# Mutations in an antibody Fv against a methyltransferase THUMP domain

The target was the THUMP domain of ribosomal RNA large subunit methyltransferase K/L from Mannheimia succiniciproducens.

Target sequence: TQYRALLWSRLSSRILLPIVKTKIYSDLDLYSAVVRQNWLAYFDERVRFLVDFNGTNREIRHTQFGAMRVKDGIVDYFERNGKARPNVDKDYPDIRIHAYLNRDDLVLSLDL

Starting Fv, with heavy (H:) and light (L:) chains each numbered sequentially: VH: EVTLKESGPALVKPTQTLTLTCTFSGFSSGSPVMDFGWIRQPPGKALEWLANILEEDSKSYNPSLKNRLTISKDTSKNQVVLTMTNMDPVDTATYYCARLFARDFIVWGQGTMVTVSS VL: DIQMTQSPSSLSASVGDRVTITCLASEDIDDYLAWYQQKPGKAPKLLIYAAPFLQSGVPSRFSGSGSGTDYTLTISSLQPEDFATYYCQQNYGTPYTFGGGTKVEIK

Backbone model:
């Protein structure tokens, strides 16, 4: 069961394009890393997206909080660039953003 | 721990230009985003947002006060500066600078009272 | 502009009471809603952001709830240091507008 769950997880993550690899020590670090990333290189404001946040550490104790901060950083990036805010769609996203936090190491990836 | 302190004149005459300076200090290492805003509060009234300035020098202003407000930042002096032209007695208020994180004002200065009268 | 209607404008309560303050936005603000506490002669202090999330260092007796246009701040057991004026703020769209405030006084 444990082996099958791990195998299924690997099969469901077919193509991930890593776009941020950095260390974060606080929720300010998390937001800062996201808002500074050039999201327009990957998608425009008409895209519906969903953030999947996995992992926790001493400062980011809940995955839902982590997901919210990543979402806020993406939305704020678009607004800072004079664009409309892209919408979140939990059911039918055009793009998924996968965030993985292992201790202080953060990886953000696009799931294509 | 970041702290903020507003400075500027306590009394301004109508039509004059108000210049307020916010000095910030107490940074930790790490290098989080350094965004700031200004908010005012007339005596006994609600808070009113004035302007934000973001780390990359992106600026936003309250549309009701457009053309009267200018916000700038001098990182070499750890200062954020707000200029408000053509002051009027209705602009009498306590003026606050605040550190903006995402969209929330997480740290506020103590405020400076500005009275506009002849 | 997004109007924020806060109620009540004032209330009297005793230590230990449960206090509820409401904030209505004139349009959907997608949980971009903050709550600030202001004591007399002091600057505001952020209590709650993004609707339900508690700012670091804020006691757990404070909580936020709501969605869309209807938001609520609750103090589960009022303490002497909680007598203050409370403001909601939307930060969904400019101008970022505040509610009119709720003054919480000791009974």

Every structure and every change in binding described here was computed, and none was measured.

## CDR-H3 and the CDR-L2 contact

The first mutant, H:p.Ala102Gln, was predicted to bind more weakly than the starting Fv, which remained the baseline. H:Ala102, in CDR-H3, had rested its methyl group against target Tyr31. The model could not place the glutamine reliably, so its contacts were unknown, but a long polar side chain was plausibly too much for a space that suited alanine.

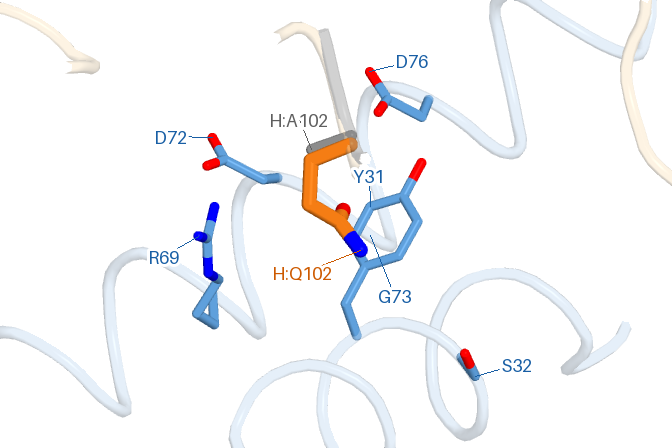
H:p.Ala102Gln overlaid on the baseline pose near target Tyr31, Arg69, Asp72 and Asp76, with the old side chain gray, the new one orange and target residues blue. The close-ups each come from a single predicted structure, whose polar contacts are dashed; the discussion ignores those that don't recur across predictions.

At the base of the same loop, H:p.Arg99Met had a negative predicted effect. H:Arg99 had only grazed target Leu28, and no dependable position emerged for the methionine. So marginal a contact did not explain the loss; the arginine may have mattered more for the shape of the loop.

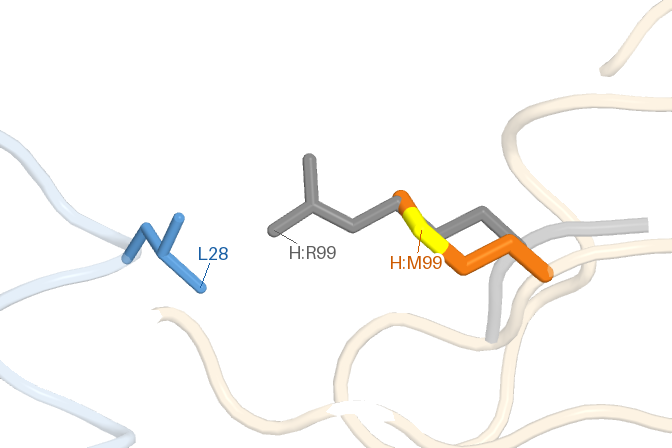
H:p.Arg99Met beside target Leu28.

The H:p.Phe101Ile mutant was predicted to bind worse than the baseline. The phenylalanine, also in CDR-H3, had lain against target Asp27, Leu28, Tyr31 and Arg69, bridging helical segments far apart in sequence. The isoleucine's placement was uncertain. It kept the hydrophobic character, but a compact branched side chain probably could not cover the same surface as a flat ring.

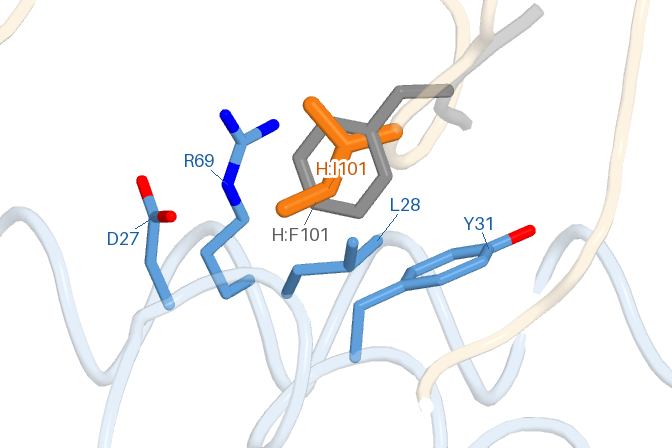
H:p.Phe101Ile among target Asp27, Leu28, Tyr31 and Arg69.

In CDR-L2, L:p.Phe53Val weakened predicted binding. L:Phe53 had met target Phe65 and Met68, whose ring and thioether both make good partners for an aromatic side chain. Valine could not be located with confidence and was probably too short to reach across this nonpolar patch.

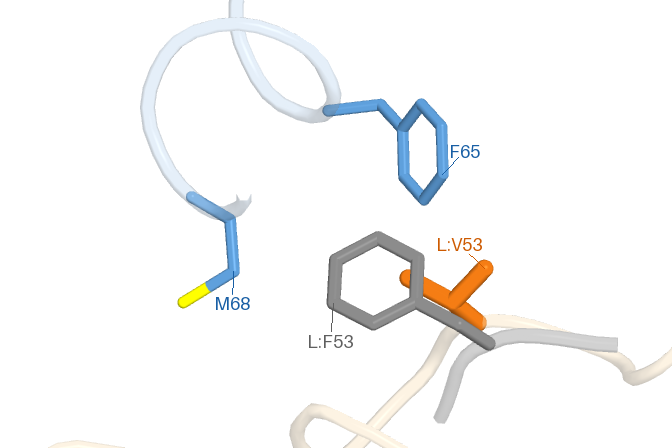
L:p.Phe53Val facing target Phe65 and Met68.

For H:p.Arg103Pro, back in CDR-H3, the predicted effect was negative. The arginine had formed salt bridges with target Asp76 and Glu79, although it also lay near the like charge of target Arg85. Proline, whose position stayed unresolved, had no charge to offer those acids, and its ring may also have constrained the loop backbone.

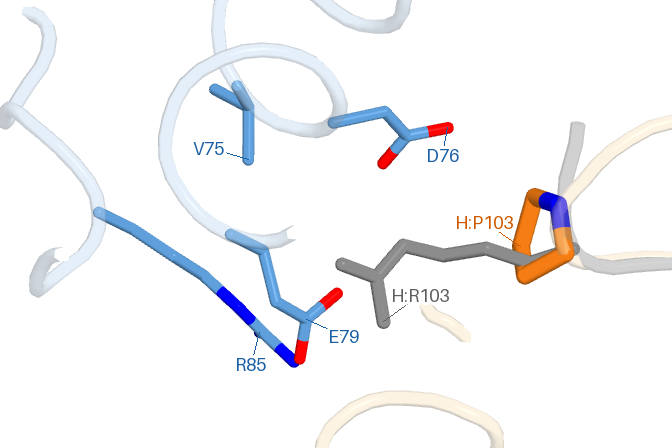
H:p.Arg103Pro superposed on the baseline pose, with target Val75, Asp76, Glu79 and Arg85.

## The salt bridges and aromatic patches

With H:p.Glu55Asp in CDR-H2, the Fv was predicted to bind more weakly. H:Glu55 had made a salt bridge to target Arg36. Aspartate kept the charge but was a methylene shorter, and the model gave it no settled position. The likely lesson was that the carboxylate needed the full reach of glutamate.

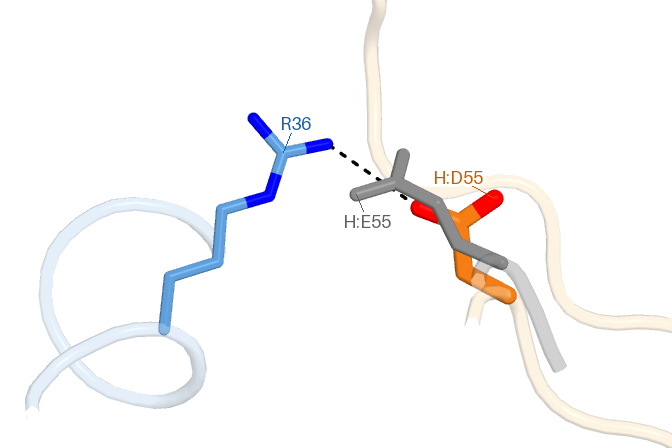
H:p.Glu55Asp next to target Arg36.

The mutation H:p.Phe101Gln made predicted binding worse. It removed the ring that had covered target Asp27, Leu28, Tyr31 and Arg69, and no trustworthy contacts could be assigned to the flexible amide. Since both an aliphatic and a polar replacement had lost ground, the broad aromatic face seemed to be what this site favored.

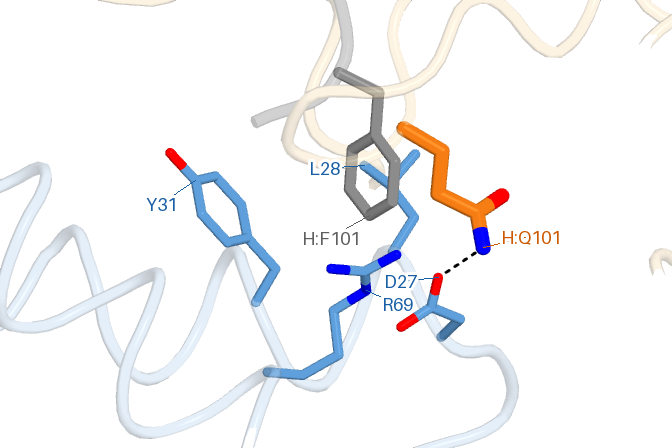
H:p.Phe101Gln with target Asp27, Leu28, Tyr31 and Arg69 around it.

The charge reversal H:p.Arg103Glu had a negative predicted effect. The glutamate's placement was unreliable, but it could not have replaced the arginine's salt bridges to target Asp76 and Glu79, and it may have been repelled by them. Any attraction to target Arg85 apparently did not compensate. Together with the proline mutant, this suggested that the acidic residues set the preference here.

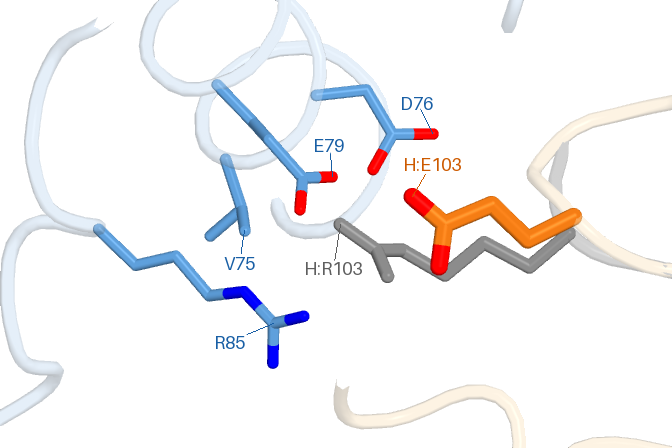
H:p.Arg103Glu laid over the baseline pose, near target Val75, Asp76, Glu79 and Arg85.

The L:p.Phe53Ile mutant was predicted to bind more weakly. Isoleucine offered more nonpolar surface than valine, yet the model found no convincing arrangement to replace the phenylalanine's packing with target Phe65 and Met68. Hydrophobicity alone appeared insufficient, and ring shape or reach probably counted as well.

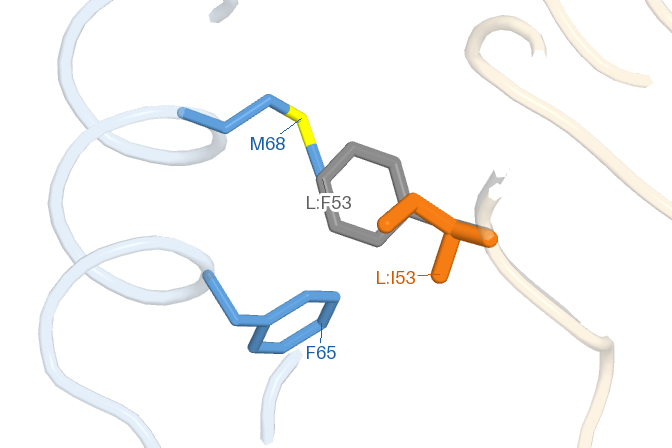
L:p.Phe53Ile overlaid on the baseline pose beside target Phe65 and Met68.

In CDR-H1, H:p.Asp35Trp was predicted to worsen binding, leaving the starting Fv as the baseline. H:Asp35 had been paired with target Arg80 in a salt bridge. Tryptophan can stack against arginine, but here it had no well-defined position. The mutation removed a charge and added considerable bulk at once, so either could have been responsible.

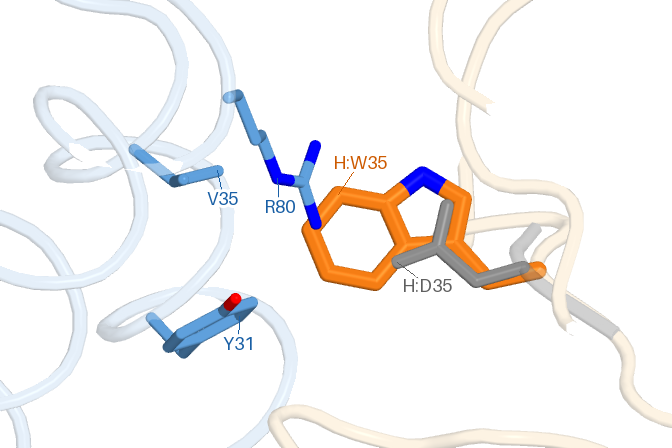
H:p.Asp35Trp superposed on the baseline pose, with target Tyr31, Val35 and Arg80.

## CDR-H2 and the packing sites in other loops

The CDR-H2 mutant H:p.Glu56Asn was predicted to bind more tightly and became the baseline. The glutamate had lain along target Arg80 and formed a salt bridge with it, whereas the asparagine made a hydrogen bond to that residue's backbone. Target Arg80 already had an acidic partner in H:Asp35, so a neutral amide engaging the main chain may have been worth more than another charge.

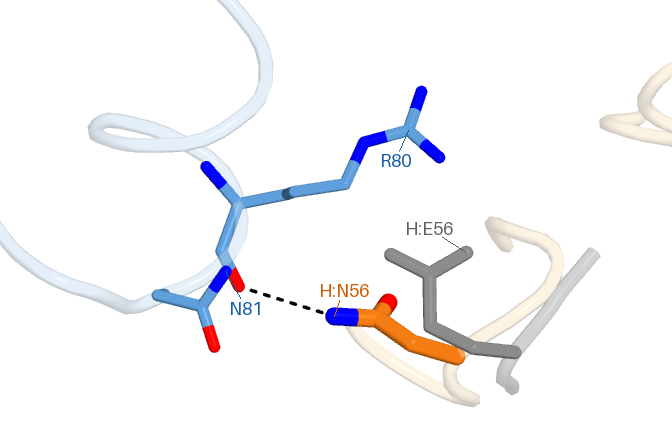
H:p.Glu56Asn alongside target Arg80 and Asn81.

From that baseline, H:p.Asn56Asp had a strongly negative predicted effect, and the asparagine was retained. Aspartate is nearly the same shape, but its side chain cannot donate a hydrogen bond. Its position was uncertain; if the asparagine had been donating to the backbone carbonyl of target Arg80, a carboxylate would have faced that oxygen unfavorably. It may also have been too short to recover the glutamate's salt bridge.

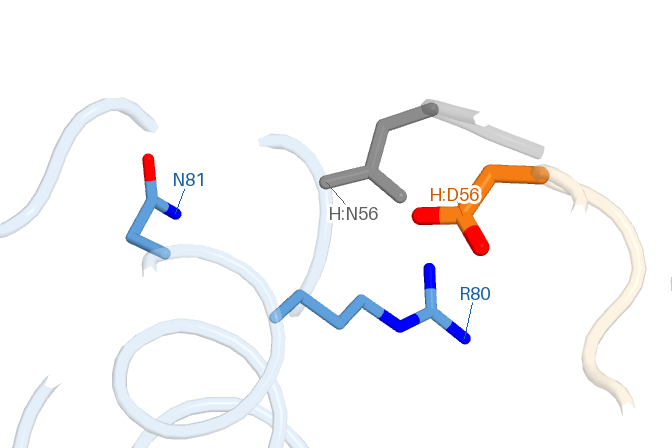
H:p.Asn56Asp near target Arg80 and Asn81.

The H:p.Ala102Ile mutant was predicted to bind far worse than the baseline. The alanine's close fit against target Tyr31 gave way to a side chain that the model could not seat reliably. Polar glutamine and nonpolar isoleucine had now both been unfavorable, which pointed to limited room at this part of CDR-H3.

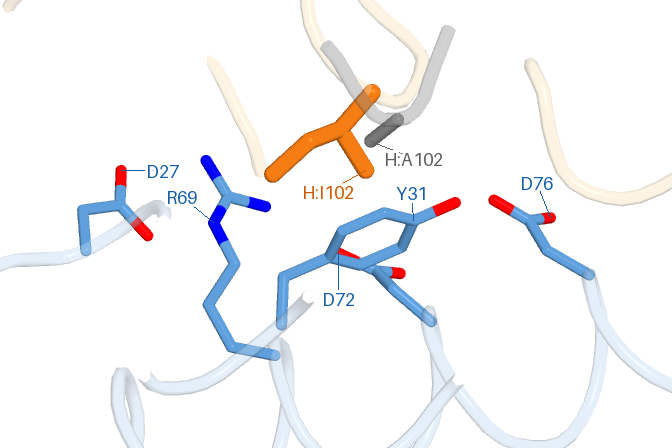
H:p.Ala102Ile among target Asp27, Tyr31, Arg69, Asp72 and Asp76.

For L:p.Phe53Tyr the predicted effect was positive, and the mutation joined H:p.Glu56Asn in the baseline. Tyrosine preserved the packing against target Phe65 and Met68, consistent with the preference for a ring suggested by the valine and isoleucine mutants. Elsewhere, H:Val33 lost its packing against target Arg36. No new hydrogen bond appeared for the hydroxyl, so the contacts did not account for the gain.

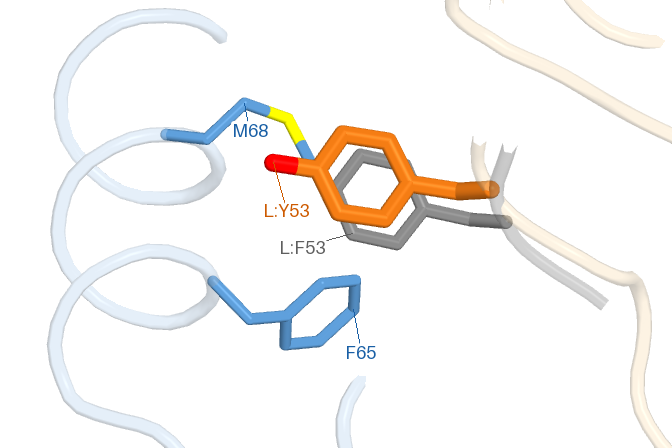
L:p.Phe53Tyr against target Phe65 and Met68.

With H:p.Glu55Trp, the Fv was predicted to bind much more weakly, so the glutamate stayed. The mutation removed the carboxylate that paired with target Arg36, and where the indole sat was unclear. Neither a shorter acid nor a large aromatic had substituted for glutamate, suggesting that both charge and length mattered.

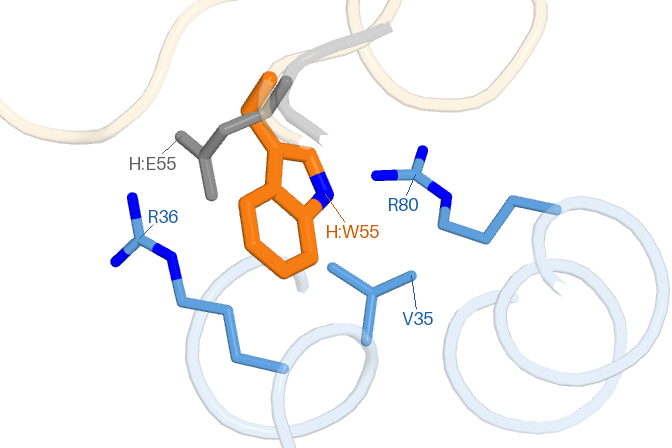
H:p.Glu55Trp laid over the baseline pose, with target Val35, Arg36 and Arg80.

One residue away, H:p.Leu54Tyr was predicted to bind far more tightly and was carried forward. Like the leucine, the tyrosine leaned on target Arg80, and H:Ala102 gained a backbone hydrogen bond to that same arginine. An aromatic face can make a cation–π interaction with a guanidinium group, which leucine cannot. The ring may thus have held the arginine where CDR-H3 could engage it, although that remained an inference.

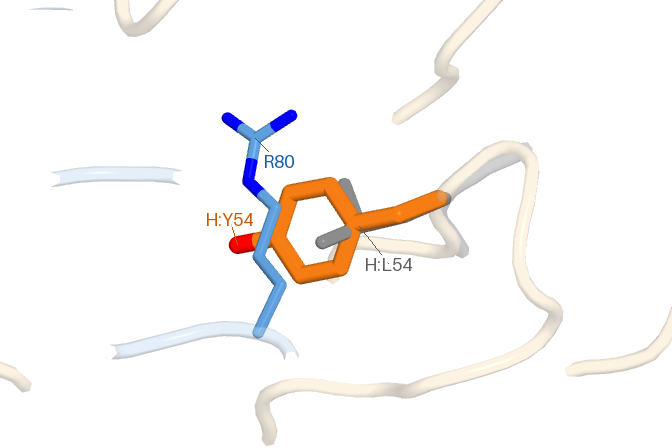
H:p.Leu54Tyr beside target Arg80.

## The interface as a whole

The best design combined H:p.Leu54Tyr/H:p.Glu56Asn/L:p.Phe53Tyr. It was predicted to bind far better than the starting Fv, and its interface was modelled with confidence.

Final sequence: VH: EVTLKESGPALVKPTQTLTLTCTFSGFSSGSPVMDFGWIRQPPGKALEWLANIYENDSKSYNPSLKNRLTISKDTSKNQVVLTMTNMDPVDTATYYCARLFARDFIVWGQGTMVTVSS VL: DIQMTQSPSSLSASVGDRVTITCLASEDIDDYLAWYQQKPGKAPKLLIYAAPYLQSGVPSRFSGSGSGTDYTLTISSLQPEDFATYYCQQNYGTPYTFGGGTKVEIK

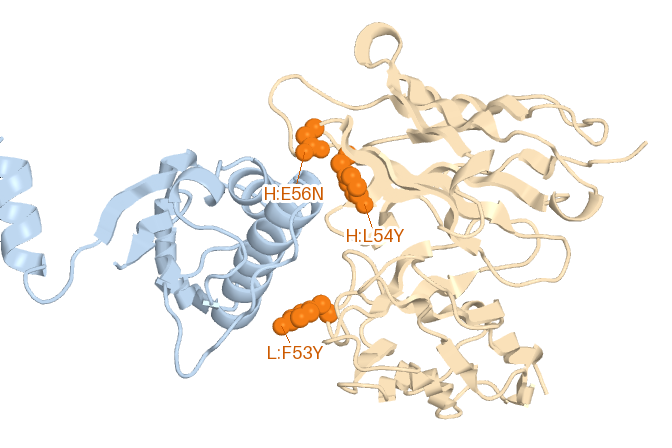
The final complex, with the target pale blue, the Fv pale orange and the side chains that differ from the start shown as orange spheres.

On this mostly helical site, the predictions favored surrounding target Arg80 with complementary groups: an acid at H:35 for its charge, a tyrosine at H:54 to pack against it, and a neutral asparagine at H:56 for its backbone. They also favored a full-length glutamate at H:55 opposite target Arg36, and an arginine at H:103 opposite target Asp76 and Glu79, despite the nearby target Arg85.

For packing, the predictions favored aromatic rings, with phenylalanine at H:101 across target Asp27, Leu28, Tyr31 and Arg69, and tyrosine ahead of phenylalanine at L:53 on target Phe65 and Met68. Against target Tyr31, a small alanine was preferred at H:102. They disfavored replacing those rings with smaller nonaromatic side chains, enlarging H:102, putting aspartate at H:55 or H:56, and giving up the charges at H:35, H:55 or H:103. Arginine was also preferred to methionine at H:99, even though it scarcely reached the target.